Mutations of a minibinder against a type II secretion system protein

The target was a type II secretion system protein from a Deltaproteobacteria bacterium.

Target sequence: MAILGLSAASVALTRNSKGADSTSAATALAQQKLEQLRSMPLNATQLDPGIYYDAGNKLKADGTSGGIFDRSWLVSLKDTPRPGLKTVTVTVAWTDSRSHSTQVASFVRCNAVPCQ

Starting binder sequence: SNPLPELLELLRRTFRRLMRNGQREAAENVLEFTRRMLRNGERSPFEQLMEFLAENPEAARAFMAELAKAMQ

This is the structural model for those sequences.
């Protein structure tokens, strides 16, 4: 969705460059979760509408435990934004001197149109 | 120093209660609030929650019910 927009900030000052490294790691962690969810069966309970928190939190940049990143995701109500789809939104948050977050969203299909 | 997992669990239970009760619009409002709260890391989750509950009485009743259960 908006990954390329995050990479465009990499030419900033040294301070901004370090921030871009954490933002890049956070974006990668969000994409990692989206890929995991998209590889699941359409009826997986992790894809039911709801609110989810990653069991391995806090995460390192590679997705293993013992890091600084909190990862969670939301699954929209059925047929949102359109019949047969749900929206998955993954948020990765971290804190250095200030709190930061990034969100990445994607669609997943239901097993019917409209969703059953 | 990180209350987020506990708050997310209460919000998850609130969402599920609203869905079980057929209160689908309120449940959707809880999801949208959660999405916005997670995006806005600079504001206190507690302040954002209080504003949301004040504006959403169905969600507030469900949240208070789940909070009461968690305190037992």

All structures and outcomes described here were computed, and none rests on a binding measurement.

1. The predicted outcome for E28→Y was a large loss of binding relative to the template, meaning the best design so far, here the starting binder. In the binder's second helix, glutamate and tyrosine both rested against target L77, so the contacts did not explain the loss. The bulk of the ring or the removal of a negative charge may have been responsible.

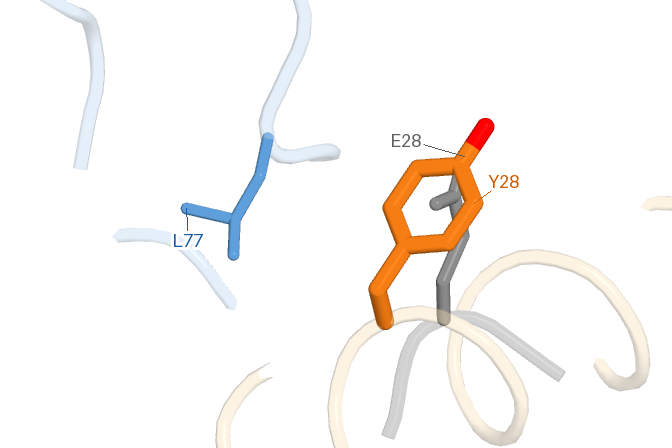
E28→Y beside target L77, with the old side chain in gray, the new one in orange and target residues in blue. In every panel, a dashed line is a polar contact in that particular model; some don't hold up in repeat predictions, and the text doesn't count them.

2. The computed effect of R35→Q on binding was strongly detrimental. This second-helix arginine had lain against target L74 and made a backbone hydrogen bond to target Q103. Glutamine gave up both for a hydrogen bond to target T89, while binder E9 met target Y53. The shorter side chain probably could not replace the hydrocarbon stem with which arginine covered the leucine.

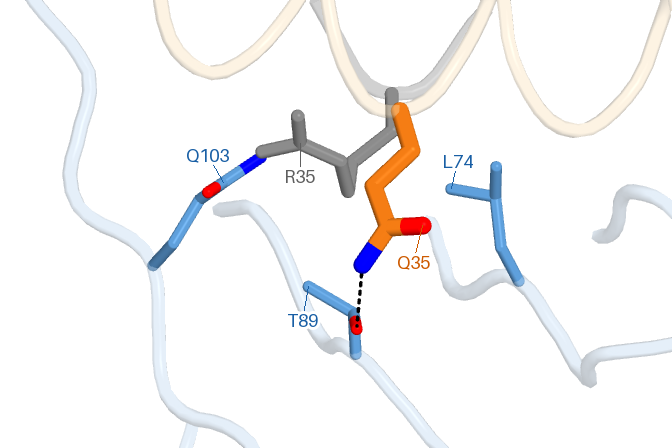
R35→Q with target L74, T89 and Q103.

3. The F15→D mutant was predicted to lose much of its affinity. From the first helix, the phenylalanine had covered target P49, G50 and L77, whereas aspartate only grazed the first two. Binder M19 and E28 also lost their packing against target L77, although E28 found hydrogen bonds to target S76 and the L77 backbone and touched K78. These polar contacts apparently could not compensate for a small, charged residue on a nonpolar patch.

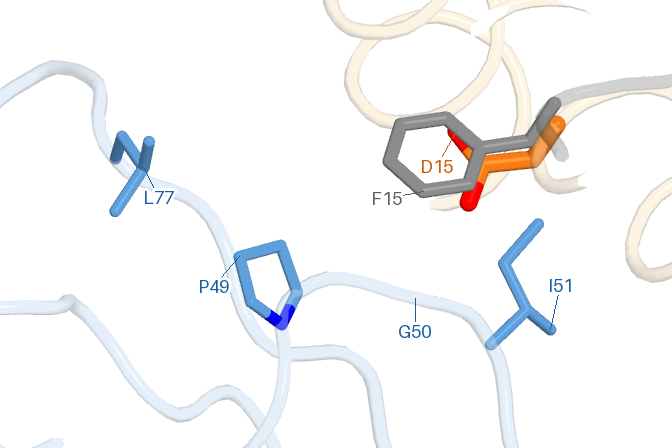
F15→D with target P49, G50, I51 and L77.

4. With L8→A/L31→N, predicted binding fell sharply. L8, in the first helix, had contacted target Y53, and L31, in the second, had sat against target G50, I51 and S76. The mutant could not be placed reliably on the target. Losing hydrophobic surface from both helices was a plausible cause, but the two contributions could not be separated.

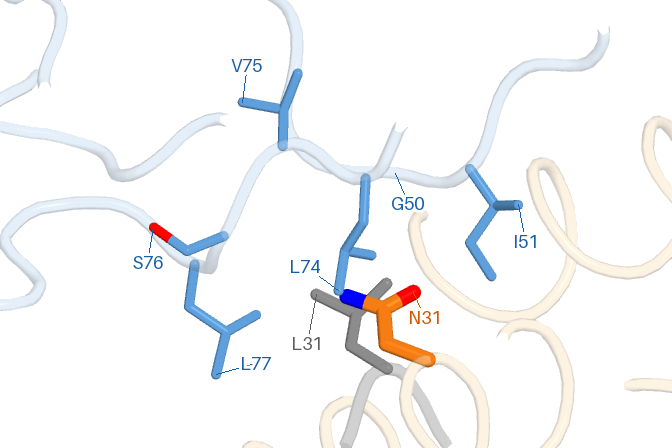
L31→N with target G50, I51, L74, V75, S76 and L77.

5. Put simply, E42→K left the modelled binder holding the target about as tightly as before. The glutamate, in the loop after the second helix, had formed a salt bridge with target R98, and lysine made no lasting contact. Since even a charge reversal was tolerated, that bridge seemed to contribute little, as is common for ion pairs exposed to water.

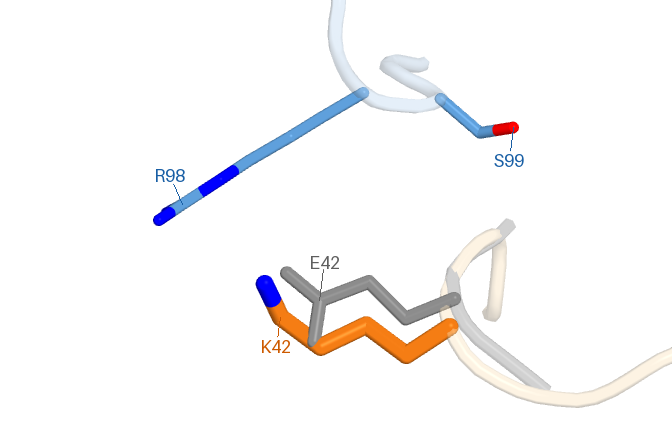
E42→K with target R98 and S99.

6. For P5→Y/R12→L, the predicted outcome was a large loss. Both positions lay in the first helix, where P5 had no persistent target contact and R12 leaned on target I51. No dependable binding mode emerged for the mutant. Leucine may have lacked the reach of arginine, or tyrosine may have been too bulky at the start of the helix; neither was tested alone.

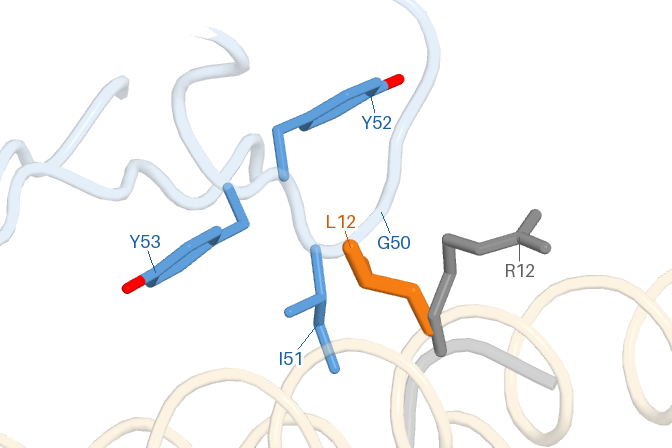
R12→L, superposed on the template's pose, with target G50, I51, Y52 and Y53.

7. The effect of L11→V on predicted binding was detrimental. Leucine and valine alike only brushed target I51, so the contacts offered no explanation. Valine is shorter and, being branched at its β-carbon, less suited to helices, and it may have weakened the first helix or its packing within the binder.

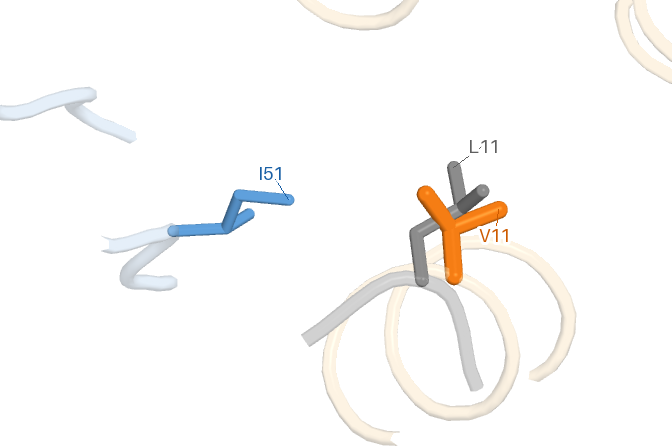
L11→V beside target I51.

8. The L31→S mutant was expected to lose a great deal of affinity. Without the leucine against target G50, I51 and S76, the binder had no well-defined position on the target. This single mutation suggested that a small polar residue could not fill the site, and that the change at position 31 might have sufficed to impair mutant 4.

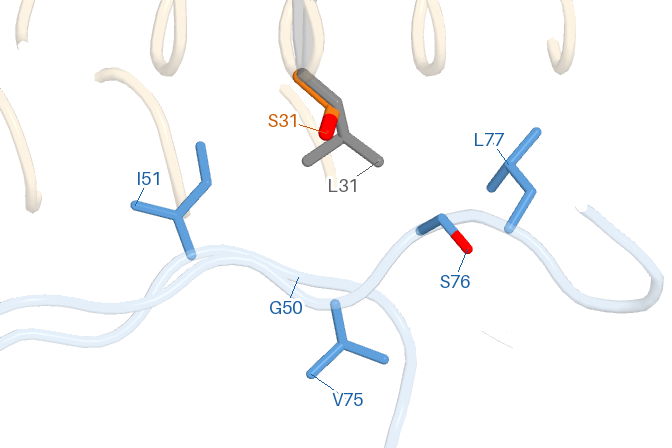
L31→S, superposed on the template's pose, with target G50, I51, V75, S76 and L77.

9. Under R35→P/E42→L, computed binding dropped steeply. The template had used R35 to engage target L74 and Q103, and E42 to pair with target R98, but the mutant's placement was uncertain. Proline was the likelier cause, since it disrupts helical hydrogen bonding and position 42 had already tolerated lysine, although the pair was not separated.

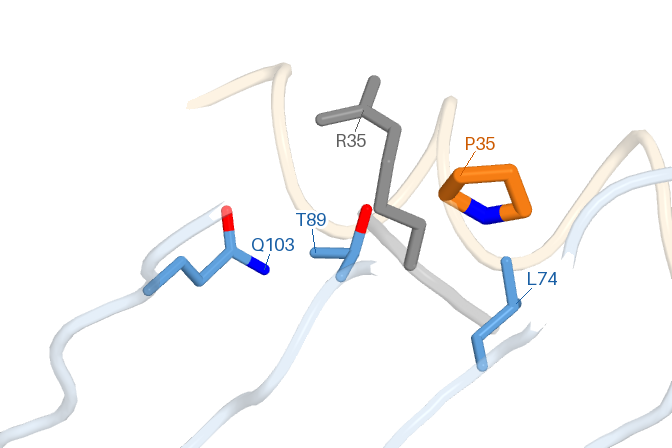
R35→P with target L74, T89 and Q103.

10. In short, E28→D made the binder hold the target more tightly in the prediction. Aspartate retained the contact with target L77 and added both packing and a salt bridge with target K78, while binder E9 settled against target Y53. One methylene shorter than glutamate, it seemed to place its carboxylate better for the lysine, an interaction that tyrosine could not have offered. This mutant became the template.

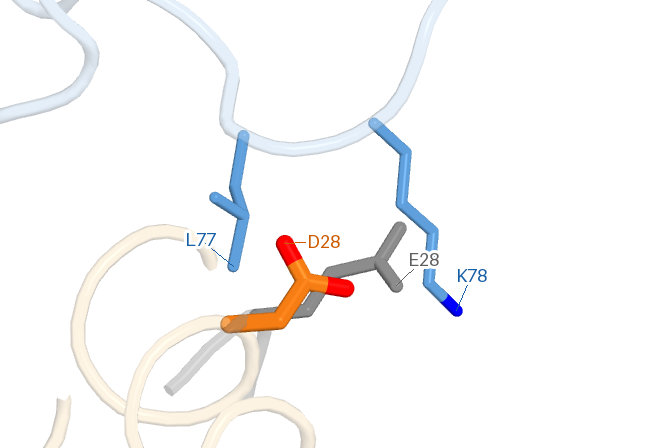
E28→D with target L77 and K78.

11. Against the new template, the predicted outcome for L8→E/L11→F was a large loss. These first-helix leucines had respectively touched target Y53 and skimmed target I51, and the mutant adopted no credible pose. A carboxylate near the nonpolar surface, a ring crowding the binder's core, or both could have been at fault.

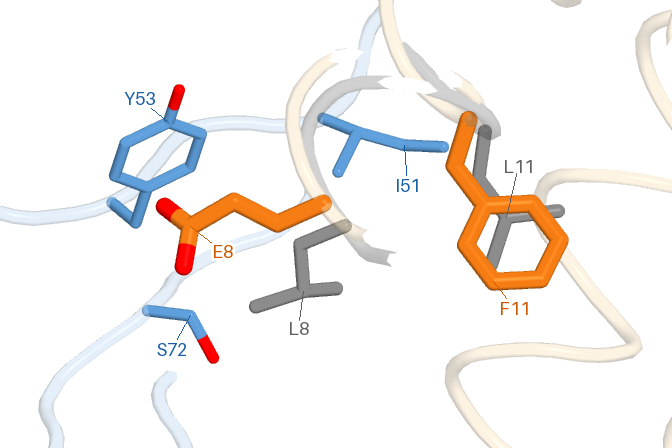
L8→E/L11→F, superposed on the template's pose, with target I51, Y53 and S72.

12. The modelled effect of R39→G was essentially neutral. Near the end of the second helix, arginine had made a backbone hydrogen bond to target S101 and lain against target Q103, while glycine scarcely reached either. These interactions therefore appeared dispensable, in contrast to those of R35 one turn earlier. The template was retained.

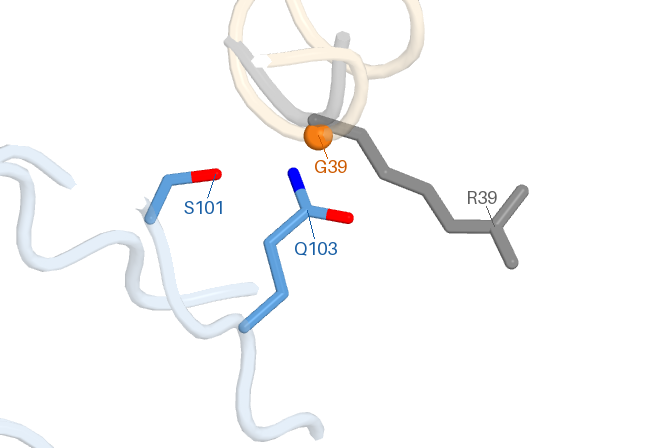
R39→G with target S101 and Q103.

13. The E25→D mutant was predicted to keep roughly the affinity of the template. Neither acid made a sustained target contact from this second-helix position, and the charge was conserved. Elsewhere, the hydrogen bond from binder N2 to target D70 and the contact of binder L8 with target Y53 disappeared at no evident cost. The mutation was not carried forward.

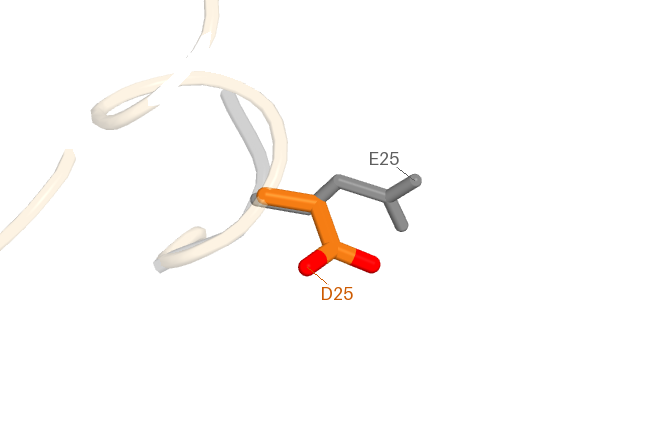
E25→D, with no target residue near enough to be drawn.

14. With N2→S/L31→F, predicted binding went down substantially. Serine lost the hydrogen bond that N2, near the amino terminus, had made to target D70. At position 31, phenylalanine kept target G50 and S76 but exchanged I51 and L77 for L74 and V75. Three further contacts were lost: the packing of binder D28 on target K78 and of binder T34 on target L74, and the backbone hydrogen bond from binder R39 to target S101. Because the N2 bond had vanished harmlessly in mutant 13, displacement of the second helix by the larger ring was the more probable, though unproven, cause.

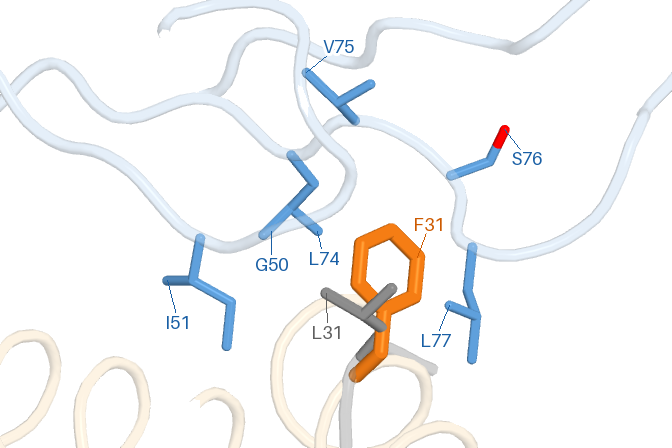
L31→F with target G50, I51, L74, V75, S76 and L77.

15. Put simply, L31→S, now made alongside D28, left the binder far less tightly attached in the prediction. The leucine had spanned target G50, I51, S76 and L77, and serine again yielded no trustworthy arrangement of the complex. The improvement at position 28 evidently could not substitute for this hydrophobic contact.

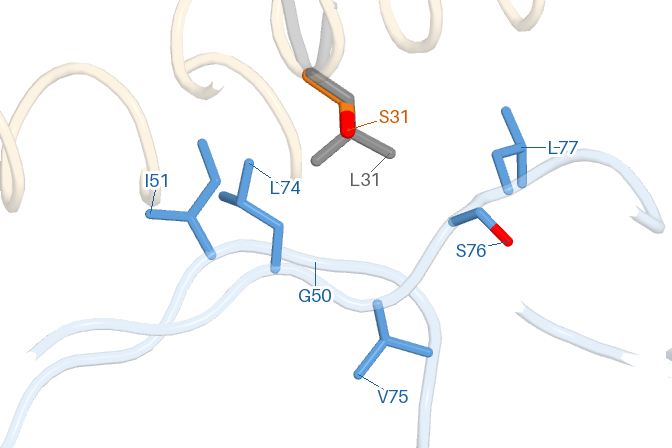
L31→S, superposed on the template's pose, with target G50, I51, L74, V75, S76 and L77.

16. The computed outcome for F15→K was a large loss of binding. In this template the ring lay over target P49 and G50, and with lysine the binder found no convincing position. Both charges had now fared poorly here, which suggested a need for a nonpolar face against the proline and the exposed glycine backbone.

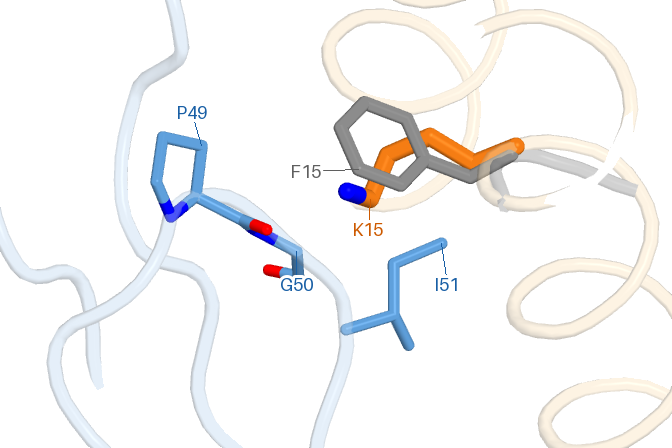
F15→K, superposed on the template's pose, with target P49, G50 and I51.

17. The predicted effect of D28→E/E42→D was detrimental. The restored glutamate still touched target L77 but lost the packing and salt bridge with target K78, and neither residue at position 42 engaged the target steadily. Binder E9 left target Y53, while binder P5 met that tyrosine and F15 regained target L77. The result mirrored mutant 10 and pointed to the reversion at position 28, although a contribution from D42 was not excluded.

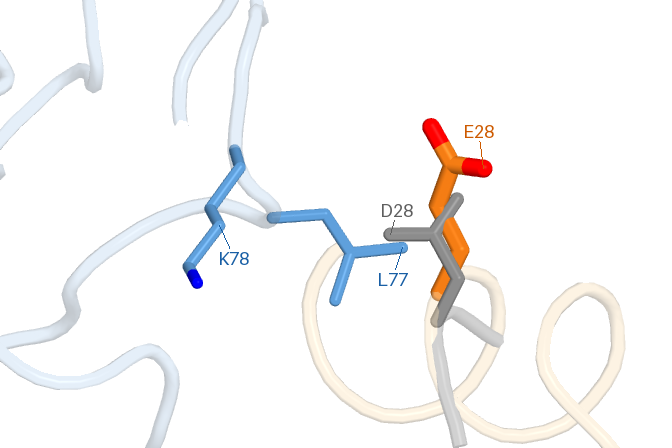
D28→E with target L77 and K78.

18. The F15→A mutant was expected to lose much of the template's affinity. Once the ring covering target P49 and G50 had been cut back to a methyl group, the complex could not be modelled with confidence. As alanine is uncharged and favors helices, the loss implied that the size of the nonpolar side chain mattered as well.

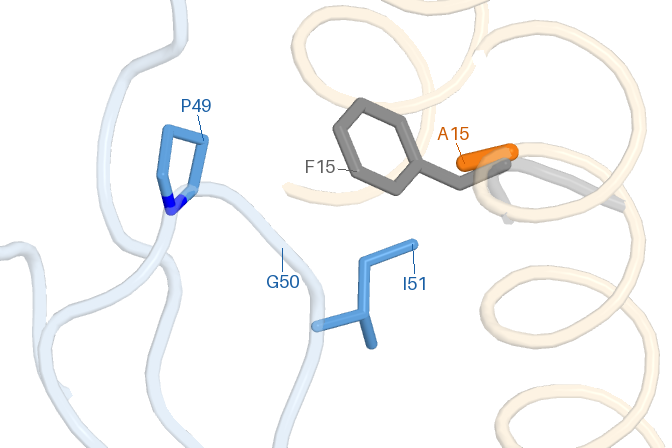
F15→A, superposed on the template's pose, with target P49, G50 and I51.

19. With P5→I/G41→P, predicted binding went up. At the start of the first helix, isoleucine reached target Y53 and N57, where proline had made no regular contact. In the loop after the second helix, P41 lay against target S99, H100 and S101, whereas glycine had merely grazed the two serines. Binder L4, L8 and E42 gained contacts with target D70, I51 and R98 respectively, and binder R39 lost its backbone hydrogen bond to target S101. Added nonpolar surface and a stiffer loop were both plausible causes, and neither mutation could be credited alone. Both were retained.

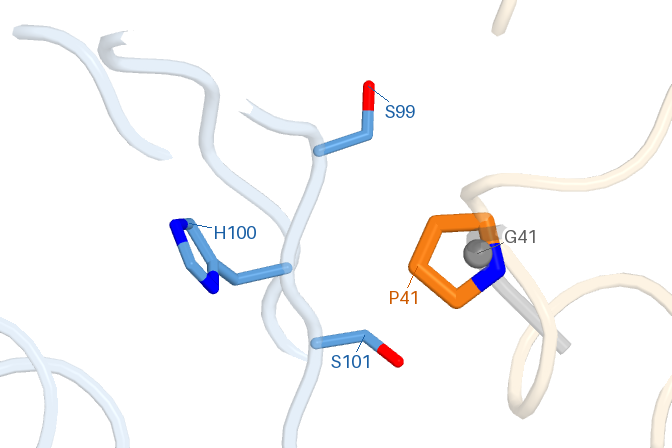
G41→P with target S99, H100 and S101.

The best design overall was mutant 19, which carried P5→I/E28→D/G41→P. It was predicted to bind far better than the starting binder, with a confidently modelled interface.

Final binder sequence: SNPLIELLELLRRTFRRLMRNGQREAADNVLEFTRRMLRNPERSPFEQLMEFLAENPEAARAFMAELAKAMQ

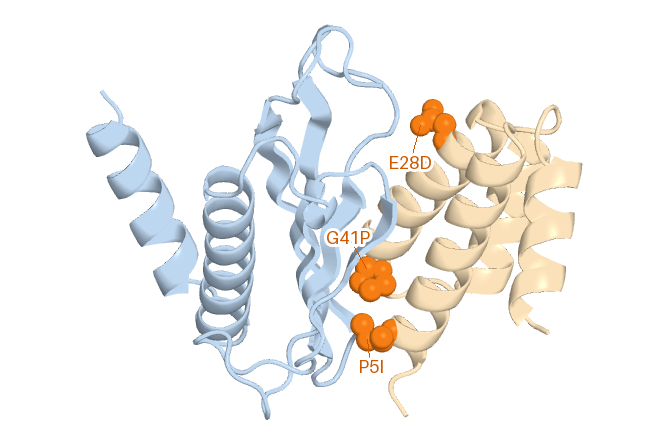
The whole final complex, with the target in pale blue, the binder in pale orange and the side chains that differ from the start as orange spheres.

Taken together, the predictions favored a hydrophobic center built on two binder residues: a large nonpolar side chain, F15, over target P49 and G50, and a medium-sized aliphatic one, L31, against target G50, I51, S76 and L77. Around these, they preferred arginine at 35 across target L74, the short acid D28 paired with target K78, and leucine over valine at 11. I5 near target Y53 and N57 and P41 against target S99 to S101 were favored as a pair. Binder L8 and R12 also lined the interface but were changed only in double mutants, while the contacts of M19, T34 and L38 were never tested directly. Positions 25, 39 and 42 tolerated the single mutations tried. The predictions argued against small or charged residues at 15, small polar residues at 31, tyrosine at 28 and glutamine at 35, and, on the weaker evidence of double mutants, against an aromatic ring at 31 or a proline within the second helix.